Scientist: The target is a MarR family protein from Paenibacillus sp. yr247, possibly just one domain: MKYGIDGIGTSHGDIIYALFKKPRLTMADISKGINKDKSTVTALVDKLVRLGYVTKERDKEDTRVVYVALTHKGSELKPIFESISKEMLDVFYLKNL

The starting design is a 94-residue minibinder: MSAEERRRAARRLLRVIFEFAEFFGGDDDDEDEEALRYLRRFPLSELERILAKNFSRLRREFREYMKKQGSGILSPPTHSKILKTVFRVVRREQ

Predicted structure:
């Protein structure tokens, strides 16, 4: 793996991307945002936790609420995502001299 | 676009698709993972040939999609749209 990332699917990337925009989201927020059911989101988030990209924290007032946030490792993916995004836009919009 | 420019653009597109996919490999339960698995069955040179042949269509579809989104920043959903479009093009050339 060029970027040292293994076993992450595109839905994991959707979660990480959402967290670039809003650095703390509930599991419900993620489920709605990526249009996946709760059990699927739980599995995705748990893998991201195991790999060190996000943390989970249960709300003290409402134990049904679980917050997900990027770790430092997770936040370091942002310039990589942006670089890849720029390259794809260049392919389709800019003249390649 | 010249044939050489299309070939170069196709190589760049394939690099982007598979480099972005390196973040997202190994999950069999995702439509995007199925598309990537299918594309990986082909030699890169064959994918390059097919994409170069169809580059005008790919560019037109991407640009139309981006107009609907109103954003210049590529997101995972936009990558997913391009991946699925590439999947359909390659599958049709079968």
């Amino acid at each position: 793996m060029k970027y040292g990332i293994d076993g992450i699917g595109t839905s994991h990337g959707d979660i990480i991307y959402a967290l670039f925009k809003k650095p703390r989201l509930t599991m419900a927020d993620i489920s709605k945002g990526i249009n996946k059911d709760k059990s699927t989101v739980t599995a995705l988030v748990d893998k991201l936790v195991r790999l060190g990209y996000v943390t989970k924290e249960r709300d003290k007032e409402d134990t049904r609420v679980v917050y997900v946030a990027l770790t430092h490792k997770g936040s370091e993916l942002k310039p990589i995502f942006e670089s890849i995004s720029k390259e794809m836009l260049d392919v389709f919009y800019l003249k390649n001299l | 676009m010249s044939a050489e420019e299309r070939r170069r653009a196709a190589r760049r597109l394939l690099r982007v698709i598979f480099e972005f996919a390196e973040f997202f490999g190994g999950d069999d339960d995702d439509e995007d993972e199925e598309a990537l698995r299918y594309l990986r069955r082909f030699p890169l040179s064959e994918l390059e040939r097919i994409l170069a042949k169809n580059f005008s269509r790919l560019r037109r579809e991407f640009r139309e999609y981006m107009k609907k989104q109103g954003s210049g920043i590529l997101s995972p959903p936009t990558h997913s749209k391009i991946l699925k479009t590439v999947f359909r093009v390659v599958r049709r050339e079968q």

How does it sit?

Colleague: Its first helix runs along the target's Phe81, Ile84, Glu87 and Met88, ending near Ile8. Its third helix covers the target's Leu89 to Tyr93. All structures and binding changes here are computed, not observed.

Scientist: Take the binder's Phe24 to Asn and Arg63 to Ala. Phe24 touches the target's Ile8 to Thr10, Gly13 and Phe81, while Arg63 meets Phe92 and Tyr93. Is predicted binding stronger or weaker?

Colleague: Neither, so the starting design remains our reference, the best so far. Both positions lose nearly all contact, but the binder shifts, and its Phe20 reaches the target's Thr10, perhaps compensating.

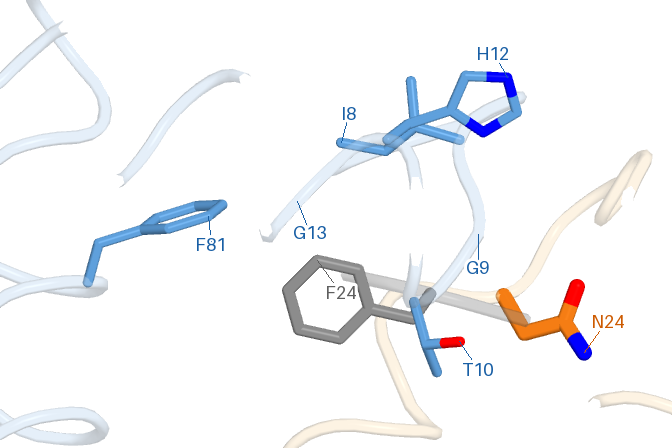
Phe24 to Asn near the target's Ile8 and Phe81, with old side chains gray, new ones orange and target residues blue. The close-ups each come from a single predicted structure, whose polar contacts are dashed; the text follows the consensus of the predictions, so the two can differ.

Scientist: How would Phe24 to Asp affect complex formation, together with Glu22 to Ser? Glu22 contacts the target's Lys2.

Colleague: It is predicted to be about unchanged. Ser22 only grazes that lysine, while Asp24 pairs with the target's Lys47, possibly offsetting lost packing.

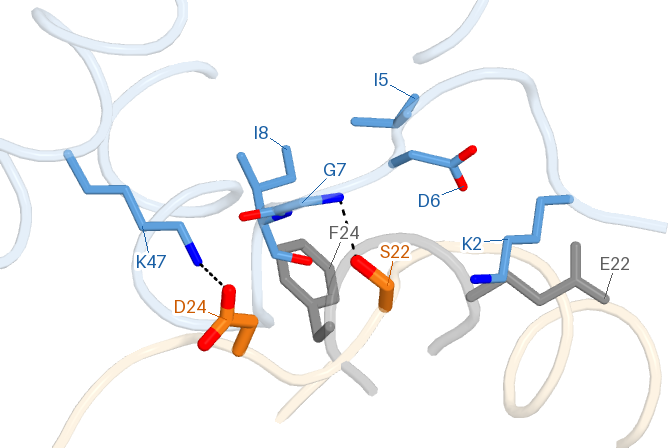
Phe24 to Asp and Glu22 to Ser, overlaid near the target's Lys2 and Lys47.

Scientist: Does Phe24 to Leu with Leu74 to Pro bind more poorly? Leu74 rests on the target's Ser85 and Met88.

Colleague: No, it is predicted to bind more strongly and becomes the reference. Leu24 keeps the backbone hydrogen bond to the target's Ile8, the binder's Gly26 adds another, and Pro74 meets the target's Tyr93. Proline may stiffen its loop, but either mutation could be responsible.

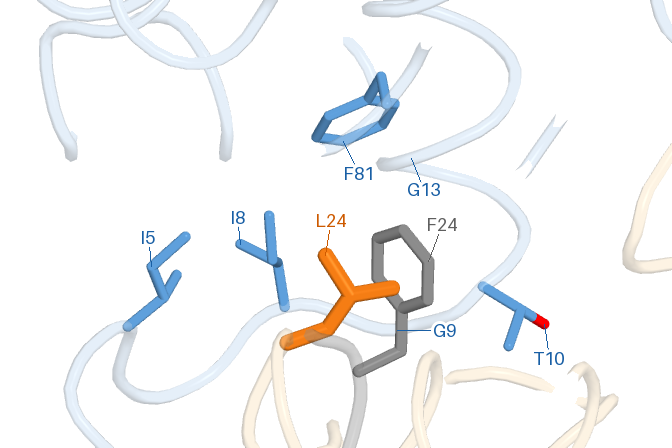
Phe24 to Leu, overlaid near the target's Ile8 and Thr10.

Scientist: If I introduce Phe20 to Lys and Glu31 to Leu, does binding drop? They contact the target's Phe81 and Ile84, and Lys36, respectively.

Colleague: Yes, predicted binding drops. Lys20 keeps only Ile84, and Leu31 loses the salt bridge. A charge probably suits that hydrophobic patch poorly.

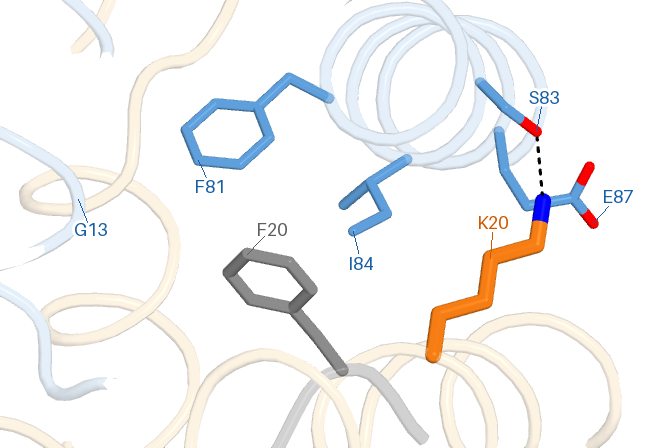
Phe20 to Lys near the target's Phe81 and Ile84.

Scientist: Do Arg8 to Asn and Phe55 to Leu strengthen or weaken binding? Arg8 has no steady partner, and Phe55 touches the target's Val91.

Colleague: They are predicted to weaken it. Neither new residue holds a contact, so leucine may be too short to replace the ring.

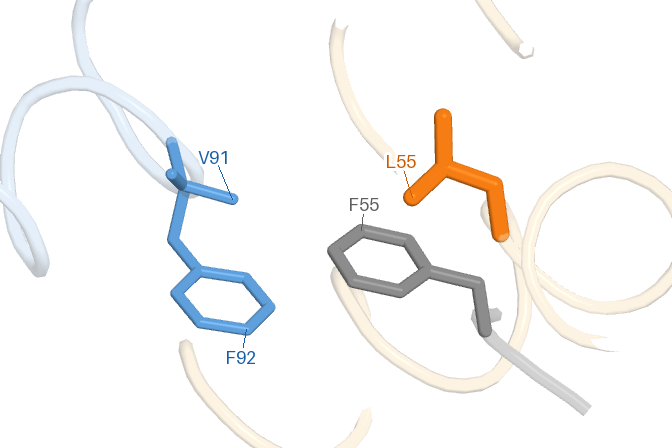
Phe55 to Leu near the target's Val91 and Phe92.

Scientist: Predict complex formation for Leu24 to Glu and Pro74 to Leu, replacing residues against the target's Ile8 and Thr10, and Tyr93.

Colleague: It is predicted to be disfavoured. Glu24 loses its contacts and Leu74 merely brushes the target's Tyr17. Undoing both earlier mutations probably loosens both sites.

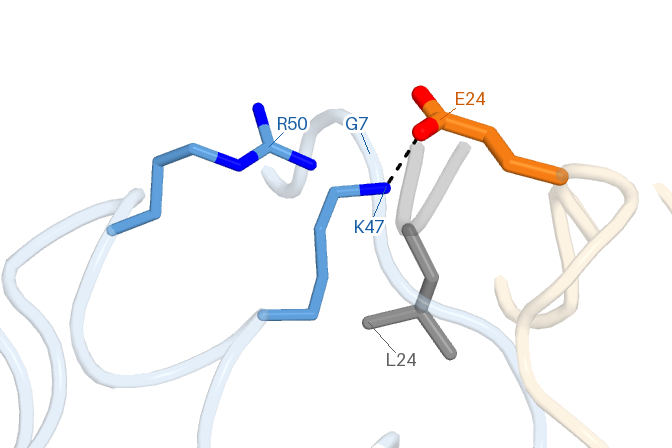
Leu24 to Glu, overlaid near the target's Gly7, Lys47 and Arg50.

Scientist: Is binding poorer with Val16 to His and Asp27 to Leu? Val16 touches the target's Glu87, and Asp27 its Ile8, His12 and Lys47.

Colleague: Yes, far poorer in the prediction, with no reliable placement. Histidine may crowd the helix interface, and leucine cannot keep the salt bridge to Lys47.

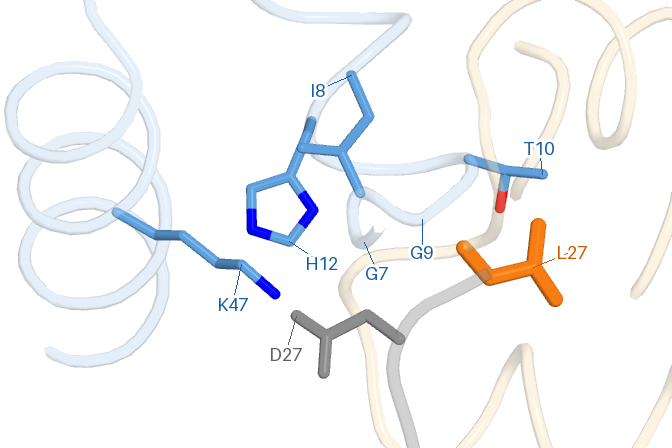
Asp27 to Leu, overlaid near the target's His12 and Lys47.

Scientist: Does binding fall with Ala9 to Trp and Asp30 to Glu? Ala9 grazes the target's Val91, and Asp30 hydrogen-bonds to its Thr10 and Ser11.

Colleague: Yes, predicted binding falls steeply, and the complex is uncertain. Tryptophan could be too bulky, or glutamate too long for those bonds.

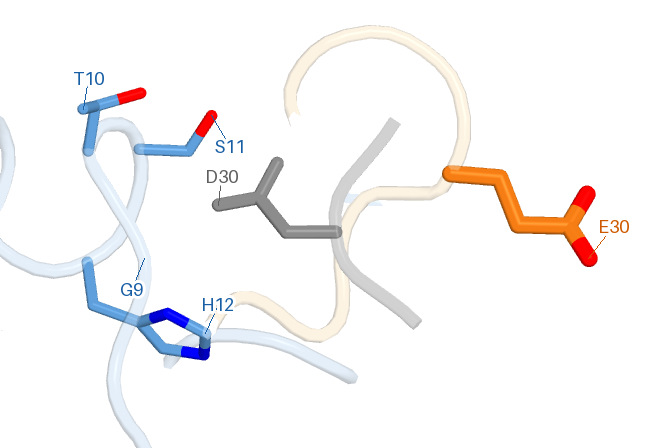
Asp30 to Glu, overlaid near the target's Thr10 and Ser11.

Scientist: Gly26 to Trp and Glu31 to Trp: stronger or weaker? They currently bind the target's Ile8 backbone and Lys36.

Colleague: Neither, as modelled. Trp26 reaches the target's His12, Ile16, Leu48, Tyr53 and Leu77, but the salt bridge and backbone bonds to Ile8 disappear. Gains and losses may cancel.

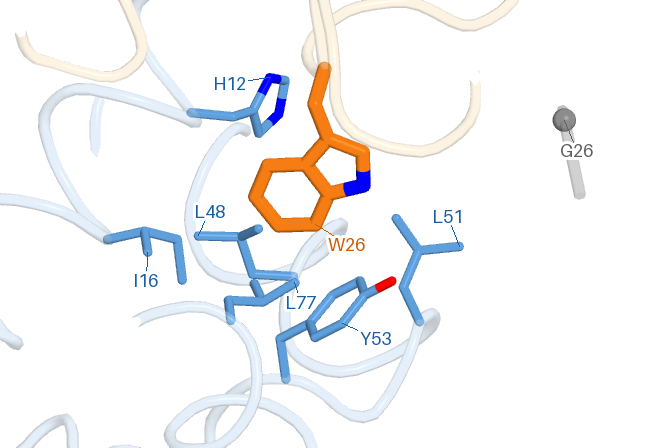
Gly26 to Trp, overlaid near the target's Ile16, Leu48 and Tyr53.

Scientist: What do Phe23 to Ile and Gly25 to Val do to complex formation? Phe23 touches the target's Tyr3, Ile5, Leu77 and Ile80, while Gly25 skims Ile5, Gly7 and Ile8.

Colleague: It is predicted to be favoured, giving a new reference. Ile23 trades Leu77 and Ile80 for Phe81, Val25 makes little contact, and the binder's Leu24 now bonds to the target's Thr10 backbone. The smaller isoleucine may allow better seating.

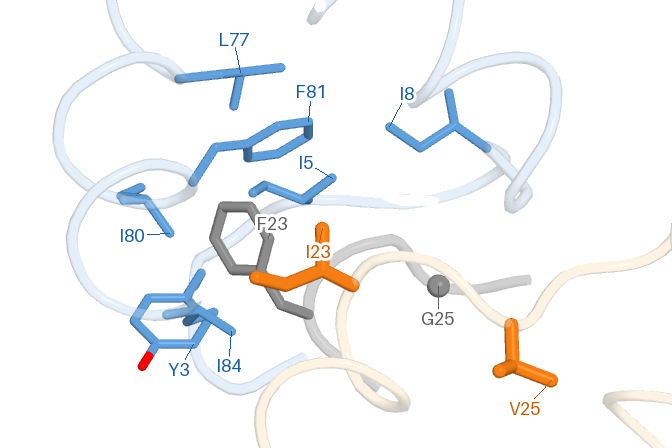
Phe23 to Ile and Gly25 to Val near the target's Tyr3, Ile5 and Phe81.

Scientist: Would Asp29 to His with Pro74 to Phe bind more poorly? Asp29 has no steady partner, while Pro74 now contacts the target's Tyr17, Ser85, Met88 and Leu89.

Colleague: Yes, predicted binding is much poorer. His29 adds no contact, and Phe74 keeps only Ser85 and Met88. Proline's loop shape may matter more than bulk.

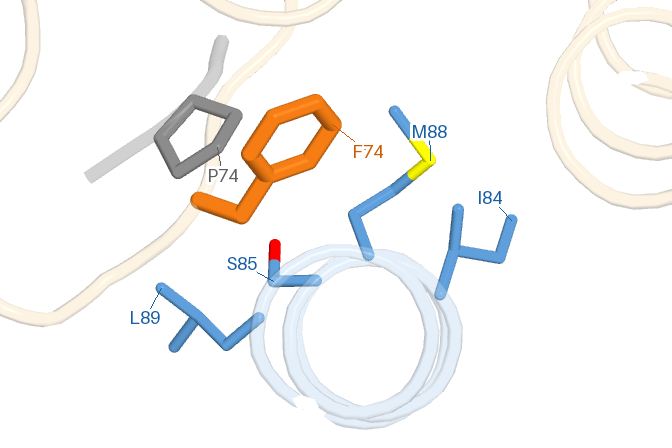
Pro74 to Phe near the target's Ser85, Met88 and Leu89.

Scientist: Does binding go down with Arg15 to Tyr and Glu22 to Met? They only brush the target's Glu87 and N-terminus, respectively.

Colleague: No, it is predicted to hold steady. Tyr15 finds no partner. Met22 bonds to the target's Gly4 and Ile5 through backbone, which needs no particular side chain.

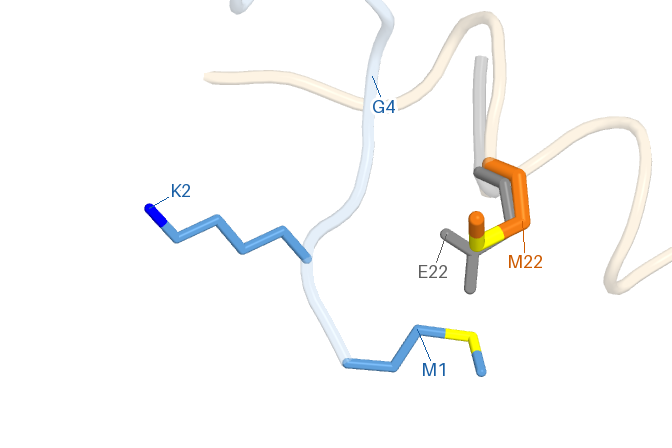
Glu22 to Met near the target's Met1, Lys2 and Gly4.

Scientist: Do Phe20 to Leu and Leu58 to Lys strengthen or weaken binding? Phe20 now grazes the target's Ile84, and Leu58 lies against its Phe92.

Colleague: They are predicted to weaken it greatly, leaving no dependable arrangement. Charge beside Phe92 is a plausible cause, though losing the binder's ring could contribute.

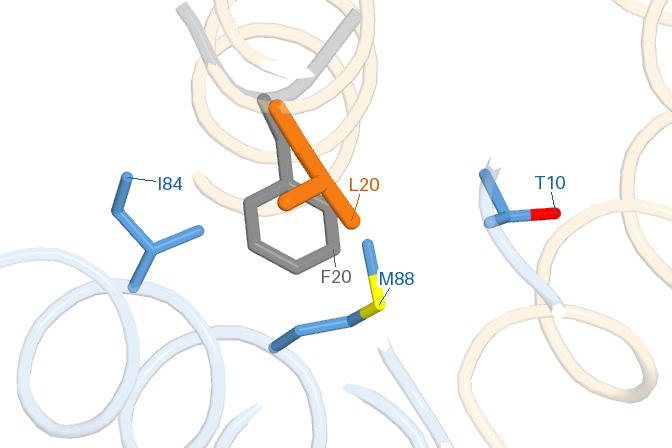
Phe20 to Leu near the target's Ile84 and Met88.

Scientist: And complex formation with Leu58 to Glu and Arg63 to His? Both touch the target's Phe92, and Arg63 also Tyr93.

Colleague: It is predicted to be strongly disfavoured, again without a trustworthy placement. Both charges at binder position 58 accompany large losses, suggesting it needs a hydrophobic residue, though neither appears alone.

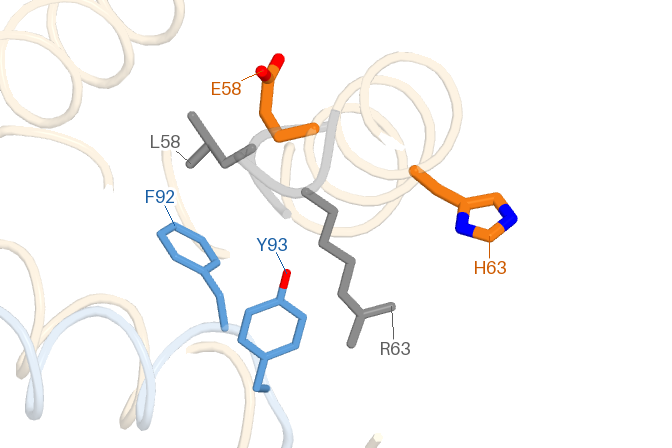
Leu58 to Glu and Arg63 to His, overlaid near the target's Phe92 and Tyr93.

Scientist: Is binding poorer with Phe20 to Tyr, Phe62 to Leu and Ile82 to Met? They touch the target's Ile84; Met88, Leu89, Phe92 and Tyr93; and Met88, respectively.

Colleague: Yes, it is predicted to be poorer. Tyr20 settles against Ile84 and Met82 adds Phe92, but Leu62 retains only Phe92. Spanning that patch probably takes a ring.

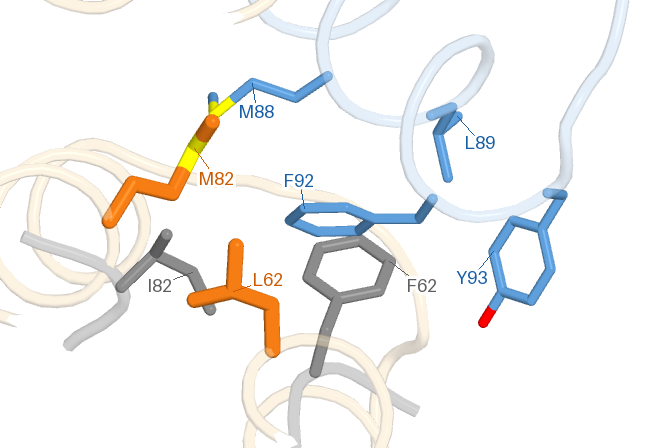
Phe62 to Leu and Ile82 to Met near the target's Met88 and Phe92.

Scientist: Does binding drop if I combine Phe62 to Ala, on that same patch, with Ile23 to Trp? Ile23 touches the target's Tyr3, Ile5 and Phe81.

Colleague: Yes, predicted binding drops sharply. Trp23 reaches widely, including the target's Leu77, Ile80 and Ile84, but Ala62 keeps only Phe92. Extra packing there apparently cannot repay the lost ring, and may itself displace the binder's Leu24.

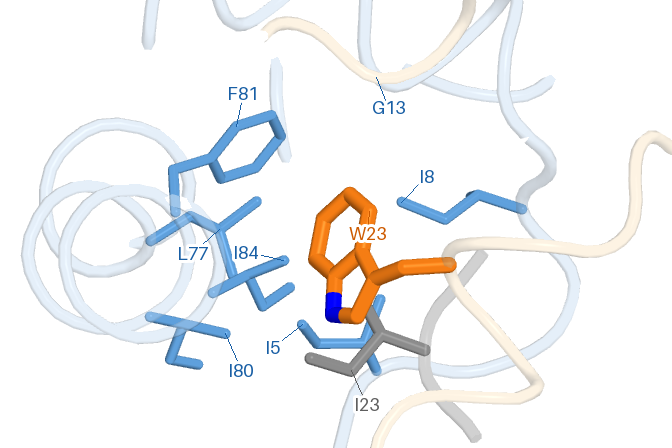
Ile23 to Trp near the target's Ile5, Leu77 and Phe81.

Scientist: Val16 to Thr and Asp28 to Glu: stronger or weaker? Val16 touches the target's Glu87 and Met88, and Asp28 its Gly9 and His12.

Colleague: Predicted stronger, and this becomes the reference. Thr16, similar in size to valine, rests on the target's Ile84 and Met88. Glu28 hydrogen-bonds to His12, perhaps through its longer reach.

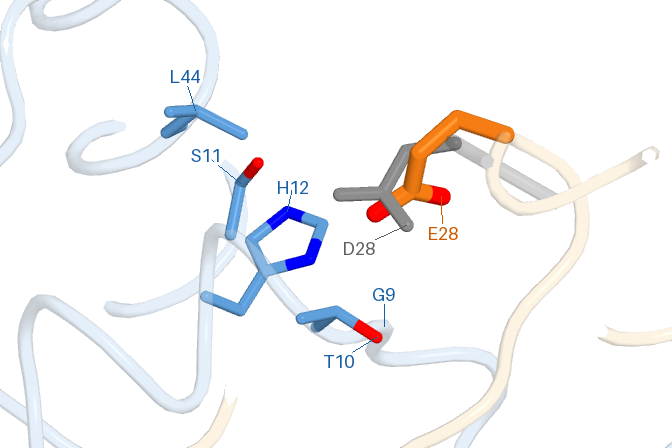
Asp28 to Glu near the target's Gly9 and His12.

Scientist: Predict complex formation for Ala9 to Leu, Glu33 to Leu and Arg63 to Leu. The first two graze the target's Val91 and Tyr3, and Arg63 lies on its Tyr93.

Colleague: It is predicted to be strongly favoured, so all three stay. Leu9 contacts the target's Val91 and Leu97, Leu33 its Tyr3, and Leu63 its Tyr93. Leucine plausibly suits these hydrophobic edges, though the individual contributions are unknown.

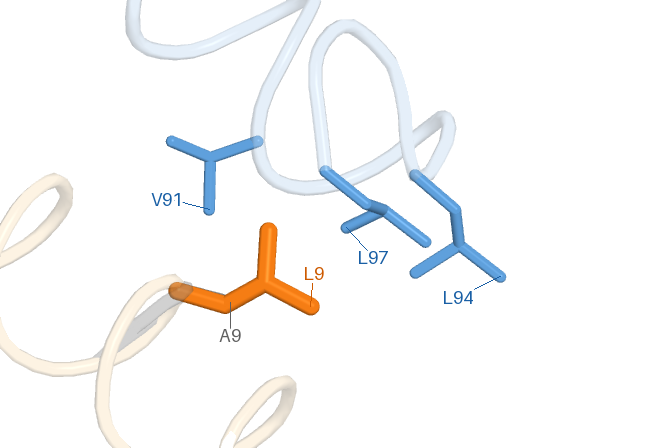
Ala9 to Leu near the target's Val91, Leu94 and Leu97.

Scientist: Which design is best overall?

Colleague: That one, predicted to bind far better than the start: MSAEERRRLARRLLRTIFEFAEILVGDEDDEDLEALRYLRRFPLSELERILAKNFSRLRREFLEYMKKQGSGIPSPPTHSKILKTVFRVVRREQ

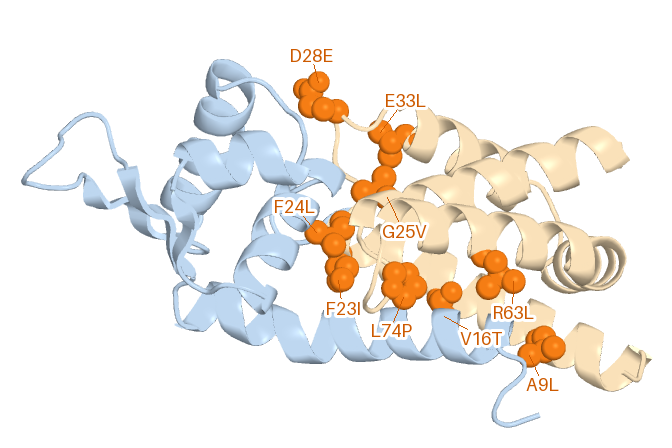
The final complex, with the target pale blue, the binder pale orange and mutated side chains as orange spheres.

Scientist: What does this target want?

Colleague: The predictions favor hydrophobic cover over its Met88 to Tyr93, from the binder's Phe55, Leu58, Phe62 and Leu63, with Leu9 and Leu33 at the edges. Around the target's Phe81 and Ile84, they favor binder Phe20, compact Ile23 and Leu24, and a small residue at 16. The binder's Pro74 sits against the target's Ser85, while backbone hydrogen bonds hold the target's N-terminal stretch.

They disfavor charge at binder position 58, shrinking Phe55 or Phe62, replacing Phe20 or Pro74, and possibly large rings at 9 or 16. Because the mutations come in groups, each preference remains an inference.